Antibody Fv variants against 1,4-dihydroxy-6-naphthoate synthase

The target was 1,4-dihydroxy-6-naphthoate synthase from Paenibacillus, possibly a single domain of it.

Target sequence: MLLDEIDLFCKMFIDTDAGYEEVAQYVSESIDGKRGRWVISSPCCAIYLRGNDEFDESKRLEHPCGFLFSRYYLDIEPNEGIDSYFYIACISKLLVDLRDSGCRAVAACDFEQMLT

Starting Fv, with the heavy chain (HC) and light chain (LC) each numbered sequentially: VH: EVKLHQSGAELVNPGASVKISCKAPGYTSTVLLLEWVKQRPGHGLEWIGEIDVYEGEINYNEKFKDKATFTADTSSNTAYMQLSSLTSDDSAVYYCAKAPQYYWGQGTTVTVSS VL: DIELTQSPSSMYASLGERVTITCKASQDIEGILNWFQQKPGKSPKTLIYHTDFLKDGVPSRFSGSGSGQDYSLIISSLEFEDMGIYYCLQDYANPATFGGGTKLELK

Predicted structure:
């Protein structure tokens, strides 16, 4: 796979009954992040945690596309000059850590098959 | 790398309005959070506020809430700041910058004539 | 509003000297502090973001440190091109606020 041609931006859907502040804490702990107003910053990436306007209680557990109706999503952008494999490893760790905390997490990006 | 291009210098009359643009040509991401900053001659930097170009969310510094109005055109990756009811205190260089790494535009000089 | 107090407000230093500029926040900003350099007539240039992340293309003689309320920008060995005004910025809370600046001049 040619990493030079892959868009490294990632959207990660997170479905959980936990509140916004609790999810922000899970994310920041996973990536060793610093929380600002709109962004969680880390050595590998900047992450924006957003409530999903498309949230739908009745659809969020449907397969295969129910994840689109999750309560939250992350918009994730790589830091300037970051090594692509290090960045992808950070996203993989985040995905695992969110799932271990009880969230249903799904990454939507060009490198999905490289994630755990 | 993000490259920001701002509109050109403006010479305007007191009481008028001016609209400044900040464009990110070729930007291809789902997040474009642009900050607006004011610098009067011989003064430091002041944060005016910010806009997420794609999601449309806006935060103003309360000090500028009645002075500045932000809009955006998502199709052209462009943010706009309109300054209203201009006075000599509004004469400054205005910058845009892309958060959180802060890629800065070249600045737009606004001069309010007396 | 979170006040940032930069020290010193101005200074003279010699080539090769280690320079330290500080920024003290009126409250804990959890490392969300940035450093910029501005030369006369130019846009600010980002040096460090979020305490200690060196922006790509910035010389390694620049570094940042700090936590809580207390932050520093360090130039390990001053070069001729390092003259200018240095600003800190917190974007931890609304409104984001800048320090008052530190003017760095060569002896």
């Amino acid at each position: 796979m040619l990493l030079d041609e892959i868009d490294l931006f990632c959207k990660m859907f997170i479905d959980t009954d936990a509140g916004y502040e609790e999810v922000a804490q899970y994310v920041s702990e996973s990536i060793d992040g610093k929380r600002g107003r709109w962004v969680i910053s880390s050595p590998c990436c900047a992450i924006y945690l957003r409530g999903n306007d498309e949230f739908d209680e009745s659809k969020r557990l449907e397969h295969p596309c129910g994840f689109l109706f999750s309560r939250y999503y992350l918009d994730i952008e790589p830091n300037e000059g970051i090594d692509s494999y290090f960045y992808i490893a950070c996203i993989s760790k985040l995905l695992v850590d969110l799932r271990d905390s009880g969230c249903r997490a799904v990454a939507a990006c060009d490198f999905e098959q490289m994630l755990t | 790398e993000v490259k920001l291009h701002q509109s050109g210098a403006e010479l305007v009359n007191p009481g008028a309005s001016v609209k400044i643009s900040c464009k990110a040509p070729g930007y291809t991401s789902t997040v474009l959070l642009l900050e607006w900053v004011k610098q009067r001659p011989g003064h430091g930097l002041e944060w005016i506020g910010e806009i997420d170009v794609y999601e449309g969310e806006i935060n103003y510094n309360e000090k500028f809430k009645d002075k500045a109005t932000f809009t955006a055109d998502t199709s052209s990756n462009t943010a706009y700041m309109q300054l209203s009811s201009l006075t000599s205190d509004d004469s400054a260089v205005y910058y845009c910058a892309k958060a959180p790494q802060y890629y800065w535009g070249q600045g737009t000089t606004v001069t309010v004539s007396s | 509003d979170i006040e940032l107090t930069q020290s010193p407000s101005s200074m003279y230093a010699s080539l090769g000297e280690r320079v330290t500029i500080t920024c003290k926040a009126s409250q804990d900003i959890e490392g969300i502090l940035n450093w910029f350099q501005q030369k006369p007539g130019k846009s600010p240039k980002t040096l460090i973001y979020h305490t200690d992340f060196l922006k790509d293309g910035v010389p390694s003689r620049f570094s940042g440190s700090g936590s809580g309320q207390d932050y520093s920008l360090i130039i390990s060995s001053l070069e001729f091109e390092d003259m200018g005004i240095y600003y800190c910025l917190q974007d931890y809370a609304n409104p984001a606020t800048f320090g008052g600046g530190t003017k760095l001049e060569l002896k």

All structures and outcomes here came from computation, and none was measured in an assay.

1. The first variant combined HC Ser29→Ala + LC Asp56→Asn + LC Tyr92→Trp. HC Ser29 had rested on target Phe9, LC Asp56 had lain against the like-charged target Glu80, and LC Tyr92 had grazed target Arg35, Gly36 and Arg37. The calculation favored the variant, which became the working design. HC Ala29 stayed on target Phe9, LC Asn56 stayed on target Glu80, and LC Trp92 only brushed the target's loop, while LC His50 lost a backbone hydrogen bond to target Lys34. Replacing an acid with a neutral amide may have relieved repulsion, but no substitution could be credited separately.

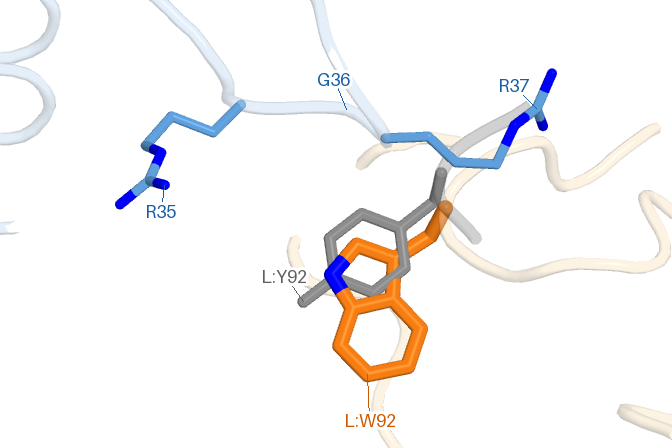
LC Tyr92→Trp beside target Arg35, Gly36 and Arg37, with the old side chain in gray, the new one in orange and target residues in blue. Each close-up shows one of several predicted models, with close polar atoms joined by dashes; the discussion ignores those that don't recur across predictions.

2. HC Leu33→Pro changed a CDR-H1 residue that had packed against target Trp38. Predicted binding stayed about the same, and leucine was retained. The proline touched target Tyr48 as well as Trp38, and the LC His50 bond to target Lys34 returned. However, HC Asn59 left target Trp38 and HC Tyr103 lost its hydrogen bond to target Glu80, so gains and losses may have cancelled.

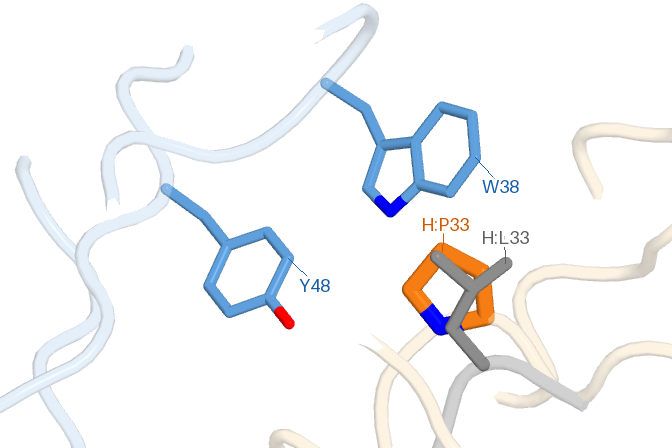
HC Leu33→Pro with target Trp38 and Tyr48.

3. In CDR-H3, HC Tyr103→Trp replaced a side chain that had both leaned on target Glu80 and hydrogen-bonded to it. The calculation showed no real preference, so the working design was unchanged. Tryptophan kept the packing without the hydrogen bond, which suggested that the bond contributed little.

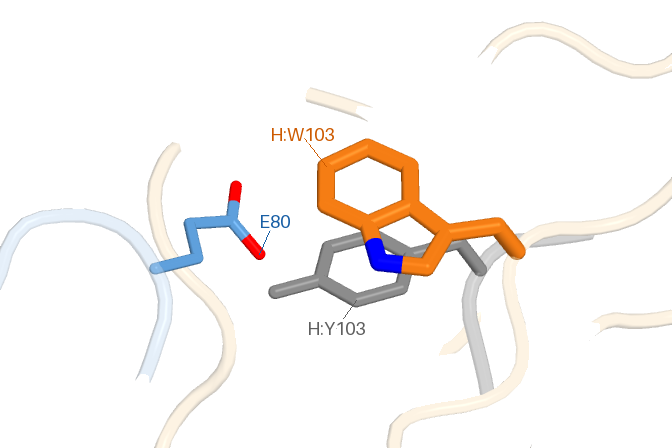
HC Tyr103→Trp with target Glu80.

4. HC Tyr27→Ala removed a CDR-H1 ring that had only skimmed target Glu77. The variant came out level with the working design and was set aside. Alanine made no consistent contact with the target, and the ring had probably been too peripheral to be missed.

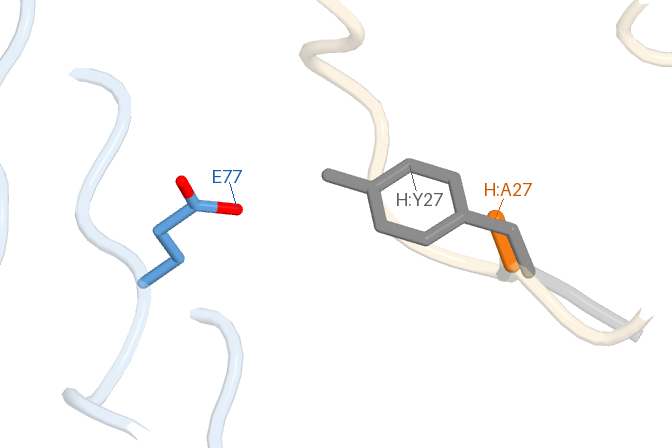
HC Tyr27→Ala near target Glu77.

5. HC Glu35→Ser took away a CDR-H1 acid that had formed a salt bridge with target Arg37. Predicted binding was essentially unchanged, and glutamate stayed. Serine had no lasting target contact, while HC Thr30 gained a hydrogen bond to target Asp75. The bridge may have been dispensable because HC Glu50 also paired with that arginine.

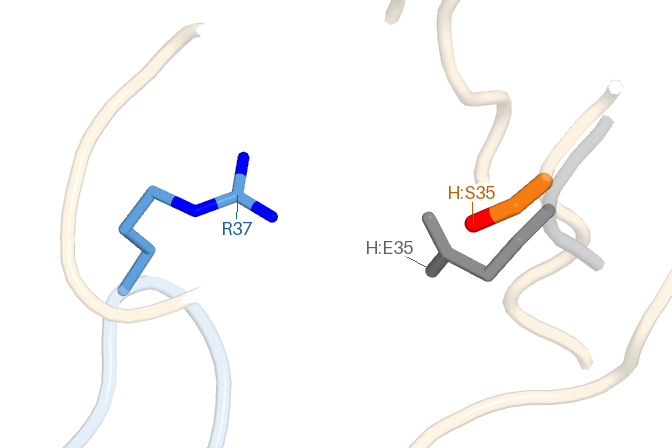
HC Glu35→Ser with target Arg37.

6. The CDR-H2 substitution HC Glu57→Met altered another residue lying against target Trp38. It was neither favored nor disfavored by the calculation and was not carried forward. Methionine packed on the same ring. Both side chains offer a flexible stretch of carbon atoms, which may have mattered more than the group at the tip.

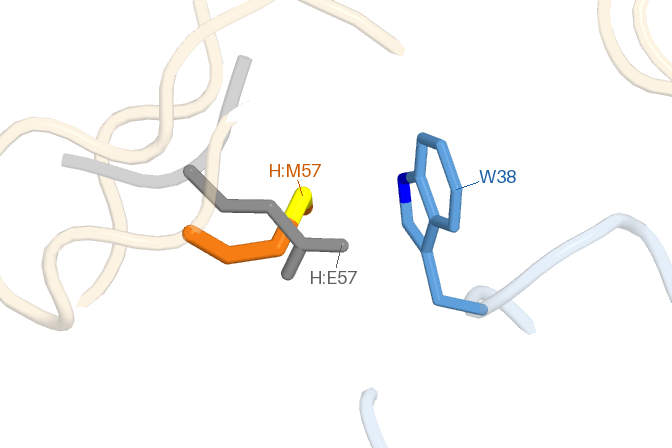
HC Glu57→Met with target Trp38.

7. LC His50→Asp changed a CDR-L2 residue that had packed on target Ser41 and hydrogen-bonded to it. The prediction hardly moved, and histidine was kept. Aspartate preserved the hydrogen bond, gave up the packing and made a backbone hydrogen bond to target Lys34. Either polar side chain appeared to be an adequate partner for the serine.

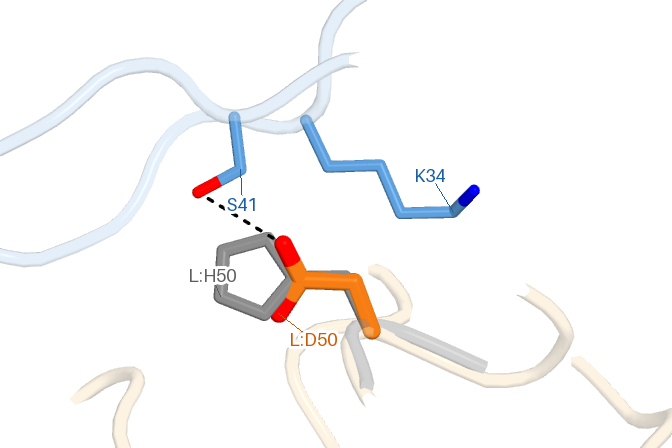
LC His50→Asp with target Lys34 and Ser41.

8. Also in CDR-L2, LC Phe53→Tyr added a hydroxyl to a ring that had covered target Ser41, Ser42 and Pro43. This variant was predicted to bind more tightly and became the working design. Tyrosine kept that packing and hydrogen-bonded to target Lys34, and LC Ala93 gained a backbone hydrogen bond to target Arg37. Contacts were lost between HC Pro100 and target Ala46, HC Gln101 and target Asn79, and LC His50 and target Ser41 (the packing only). The likely advantage was a new polar contact from a ring that already fitted its site.

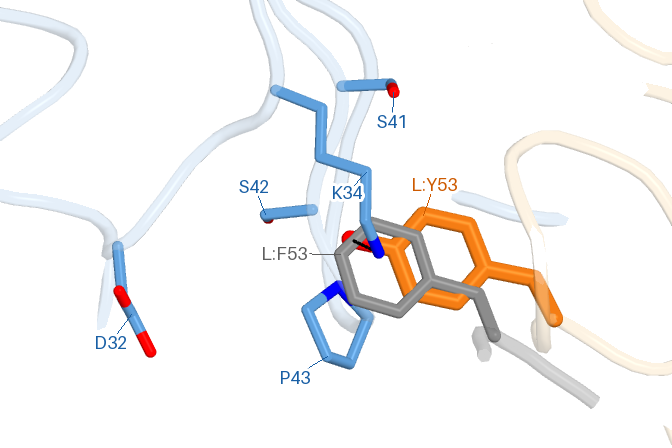
LC Phe53→Tyr with target Asp32, Lys34, Ser41, Ser42 and Pro43.

9. LC Asn94→Asp placed an acid at a CDR-L3 position that had been in marginal contact with target Arg37. The calculation rated it about equal to the working design, and it was dropped. Aspartate remained at the fringe of the arginine without forming a salt bridge, and the LC Ala93 backbone bond disappeared. An opposite charge nearby was apparently not enough.

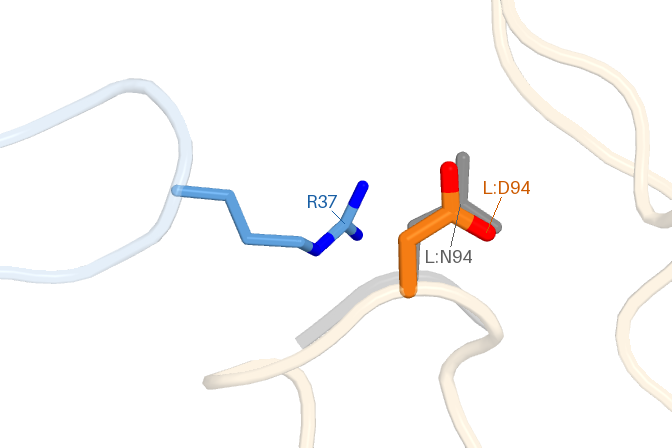
LC Asn94→Asp near target Arg37.

10. HC Thr28→Lys lengthened a CDR-H1 residue that had made no consistent contact with the target. The calculation favored it, and lysine entered the working design. It formed a salt bridge with target Asp7 and packed on target Phe9. Nearby, HC Thr30 and Val31 gained backbone hydrogen bonds to target Arg50 and Tyr48, respectively, and HC Thr30 took over from Val31 in packing on target Asp75. Hydrogen bonds from HC Glu50 to target Trp38 and from HC Tyr103 to target Glu80 were lost. Lysine probably suited the site because its carbon chain could lie on the ring while its amine reached the acid.

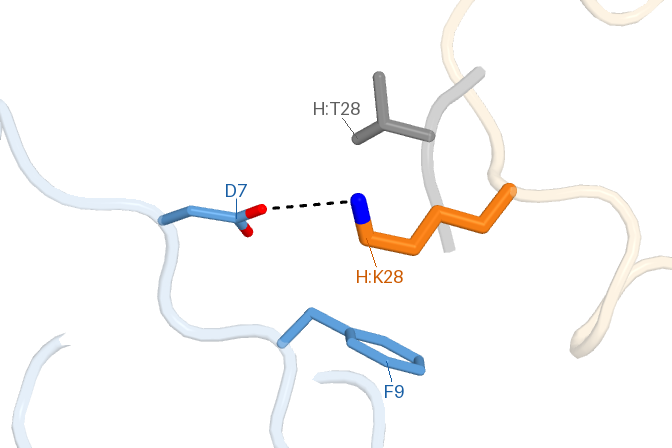
HC Thr28→Lys with target Asp7 and Phe9, the old binder laid onto the new pose.

11. The next variant carried HC Leu33→Met + HC Tyr103→His. The leucine had packed on target Trp38, and the tyrosine had lain against target Glu80 with a hydrogen bond to its backbone. Tighter binding was predicted, and both substitutions joined the working design. HC Met33 stayed on target Trp38, whereas HC His103 hardly reached target Glu80. Packing appeared between HC Glu55 and target Arg50 and between LC His50 and target Ser41, but HC Asp52 and Asn59 left target Trp38, and HC Tyr54 lost a hydrogen bond to target Tyr73. Flexible methionine may have fitted the indole ring better, although the contacts did not clearly explain the gain or separate the substitutions.

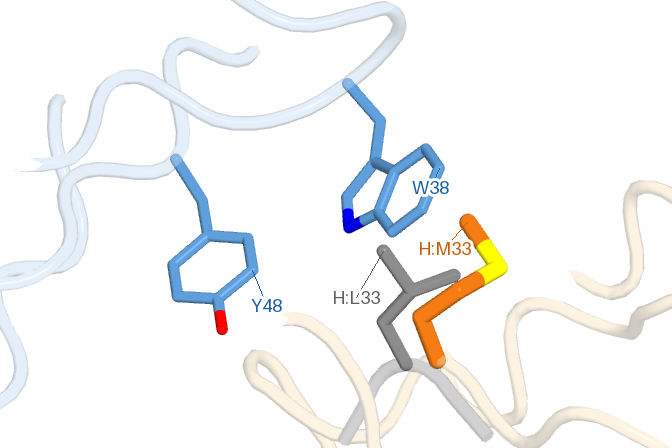
HC Leu33→Met with target Trp38 and Tyr48.

12. HC Tyr54→Ile + LC Tyr53→Phe replaced a tyrosine in each chain. HC Tyr54 had packed on target Arg50. LC Tyr53 had packed on target Lys34, Ser41, Ser42 and Pro43, with hydrogen bonds to Lys34 and the Ser41 backbone. The variant was predicted to bind more weakly, so both tyrosines stayed. LC Phe53 kept only the packing on target Ser41 through Pro43, and HC Ile54 had no stable target contact. Target Arg50 also lost a hydrogen bond from HC Thr30 and packing from HC Glu55, though LC Ile32 gained contact with target Arg35. Variant 8 suggested that the missing LC hydroxyl was at least partly responsible, and the looser hold on target Arg50 may have added to the loss.

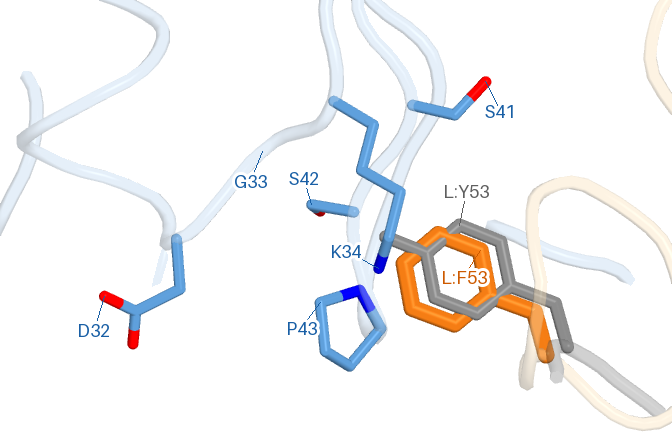
LC Tyr53→Phe with target Asp32, Gly33, Lys34, Ser41, Ser42 and Pro43.

13. HC His103→Tyr + LC Gly31→Glu changed residues that had only brushed target Glu80 and Lys34, respectively. The calculation found little difference, and neither was adopted. The tyrosine packed on target Glu80 again, the CDR-L1 glutamate packed and formed a salt bridge with target Lys34, and HC Gln101 regained its hydrogen bond to target Asn79. Meanwhile LC Tyr53 lost its hydrogen bond to target Lys34, and LC His50 its packing on target Ser41. The lysine may simply have traded partners. The result also hinted, without proof, that HC Met33 had mattered more than HC His103 in variant 11.

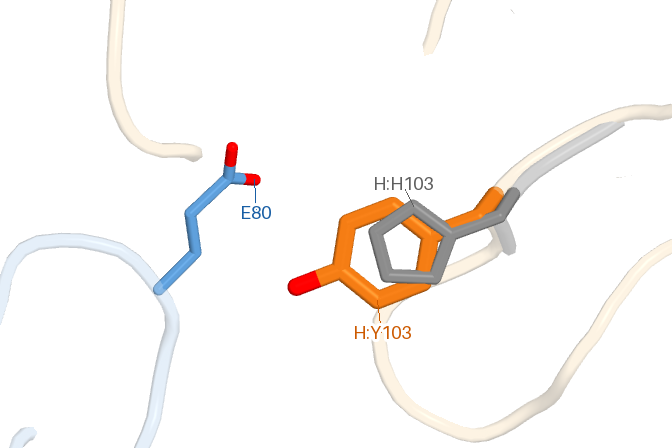
HC His103→Tyr with target Glu80.

14. This variant combined HC Ala29→Ser + HC Glu50→Arg + LC Asn94→Asp. HC Ala29 by then had no regular target contact, HC Glu50 had formed a salt bridge with target Arg37, and LC Asn94 had grazed the same arginine. The calculation strongly disfavored the combination, and it was discarded. HC Arg50 packed on target Trp38 but sat near the like charge of target Arg37, which now formed a salt bridge with LC Asp94. HC Ser29 lightly touched target Phe9 and Glu77. HC Lys28 lost both target Asp7 and Phe9, and HC Thr30 lost its backbone bond to target Arg50. New contacts from HC Glu1, Tyr27 and Val31 to target Glu80, Glu77 and Asp75, respectively, evidently did not compensate. Charge repulsion and the disturbed CDR-H1 contacts were both plausible causes.

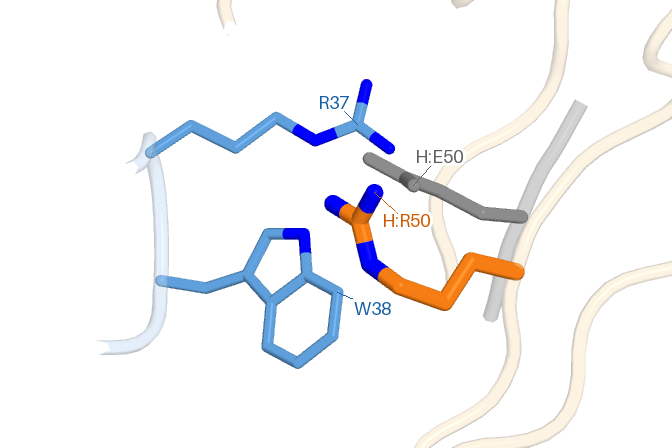
HC Glu50→Arg with target Arg37 and Trp38, in the combined variant.

15. HC Glu50→Arg was then made alone, again replacing the CDR-H2 acid paired with target Arg37. Predicted binding was about the same as for the working design, which kept glutamate. The new arginine again lay near target Arg37 and packed on Trp38. This time LC Asp91 formed a salt bridge with target Arg37 and a hydrogen bond to Trp38, and HC Pro100 packed on that tryptophan, while HC Tyr54 left target Arg50. The new contacts may have offset the charge reversal. Since LC Asn94→Asp alone had also been neutral in an earlier design, the large loss in variant 14 probably came from HC Ser29 or from the substitutions acting together.

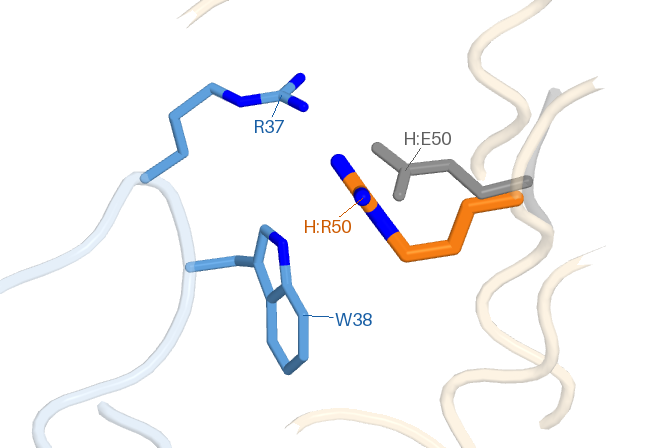
HC Glu50→Arg alone, with target Arg37 and Trp38.

The best design overall was variant 11, which was predicted to bind far more tightly than the starting Fv and had a confidently modelled interface. It carried HC Thr28→Lys + HC Ser29→Ala + HC Leu33→Met + HC Tyr103→His + LC Phe53→Tyr + LC Asp56→Asn + LC Tyr92→Trp.

Final sequence: VH: EVKLHQSGAELVNPGASVKISCKAPGYKATVLMLEWVKQRPGHGLEWIGEIDVYEGEINYNEKFKDKATFTADTSSNTAYMQLSSLTSDDSAVYYCAKAPQYHWGQGTTVTVSS VL: DIELTQSPSSMYASLGERVTITCKASQDIEGILNWFQQKPGKSPKTLIYHTDYLKNGVPSRFSGSGSGQDYSLIISSLEFEDMGIYYCLQDWANPATFGGGTKLELK

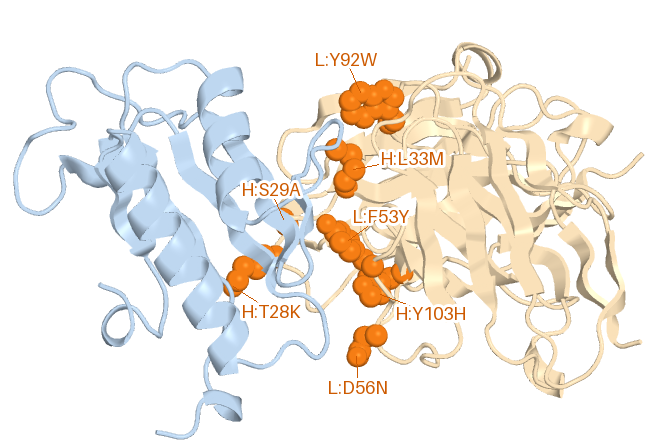
The whole final complex, with the target in pale blue, the binder in pale orange and side chains that differ from the start as orange spheres.

Against this target, the predictions most clearly favored a long, positive side chain at HC 28, reaching target Asp7 across Phe9, and a hydroxyl-bearing ring at LC 53, covering target Ser41 through Pro43 and bonding to Lys34. The favored design also had nonpolar side chains (HC Val31, Met33, Ala99 and Pro100) over target Trp38, Val39 and Tyr48. Complementary charges surrounded these: HC Asp52 and Glu55 at target Arg50, HC Glu50 at target Arg37, HC Lys98 at target Glu77, and LC Asp52 at target Lys34. HC Thr30 and Tyr54 helped hold target Arg50, and a neutral LC Asn56 lay beside target Glu80.

The predictions were largely indifferent to the single substitutions tried at HC 27, 35, 50, 57 and 103 and at LC 50 and 94, so an individual salt bridge was not always essential. They disfavored losing the HC 54 and LC 53 tyrosines together and, most of all, the combination of HC Ser29, HC Arg50 and LC Asp94, in which HC Lys28 came away from the target.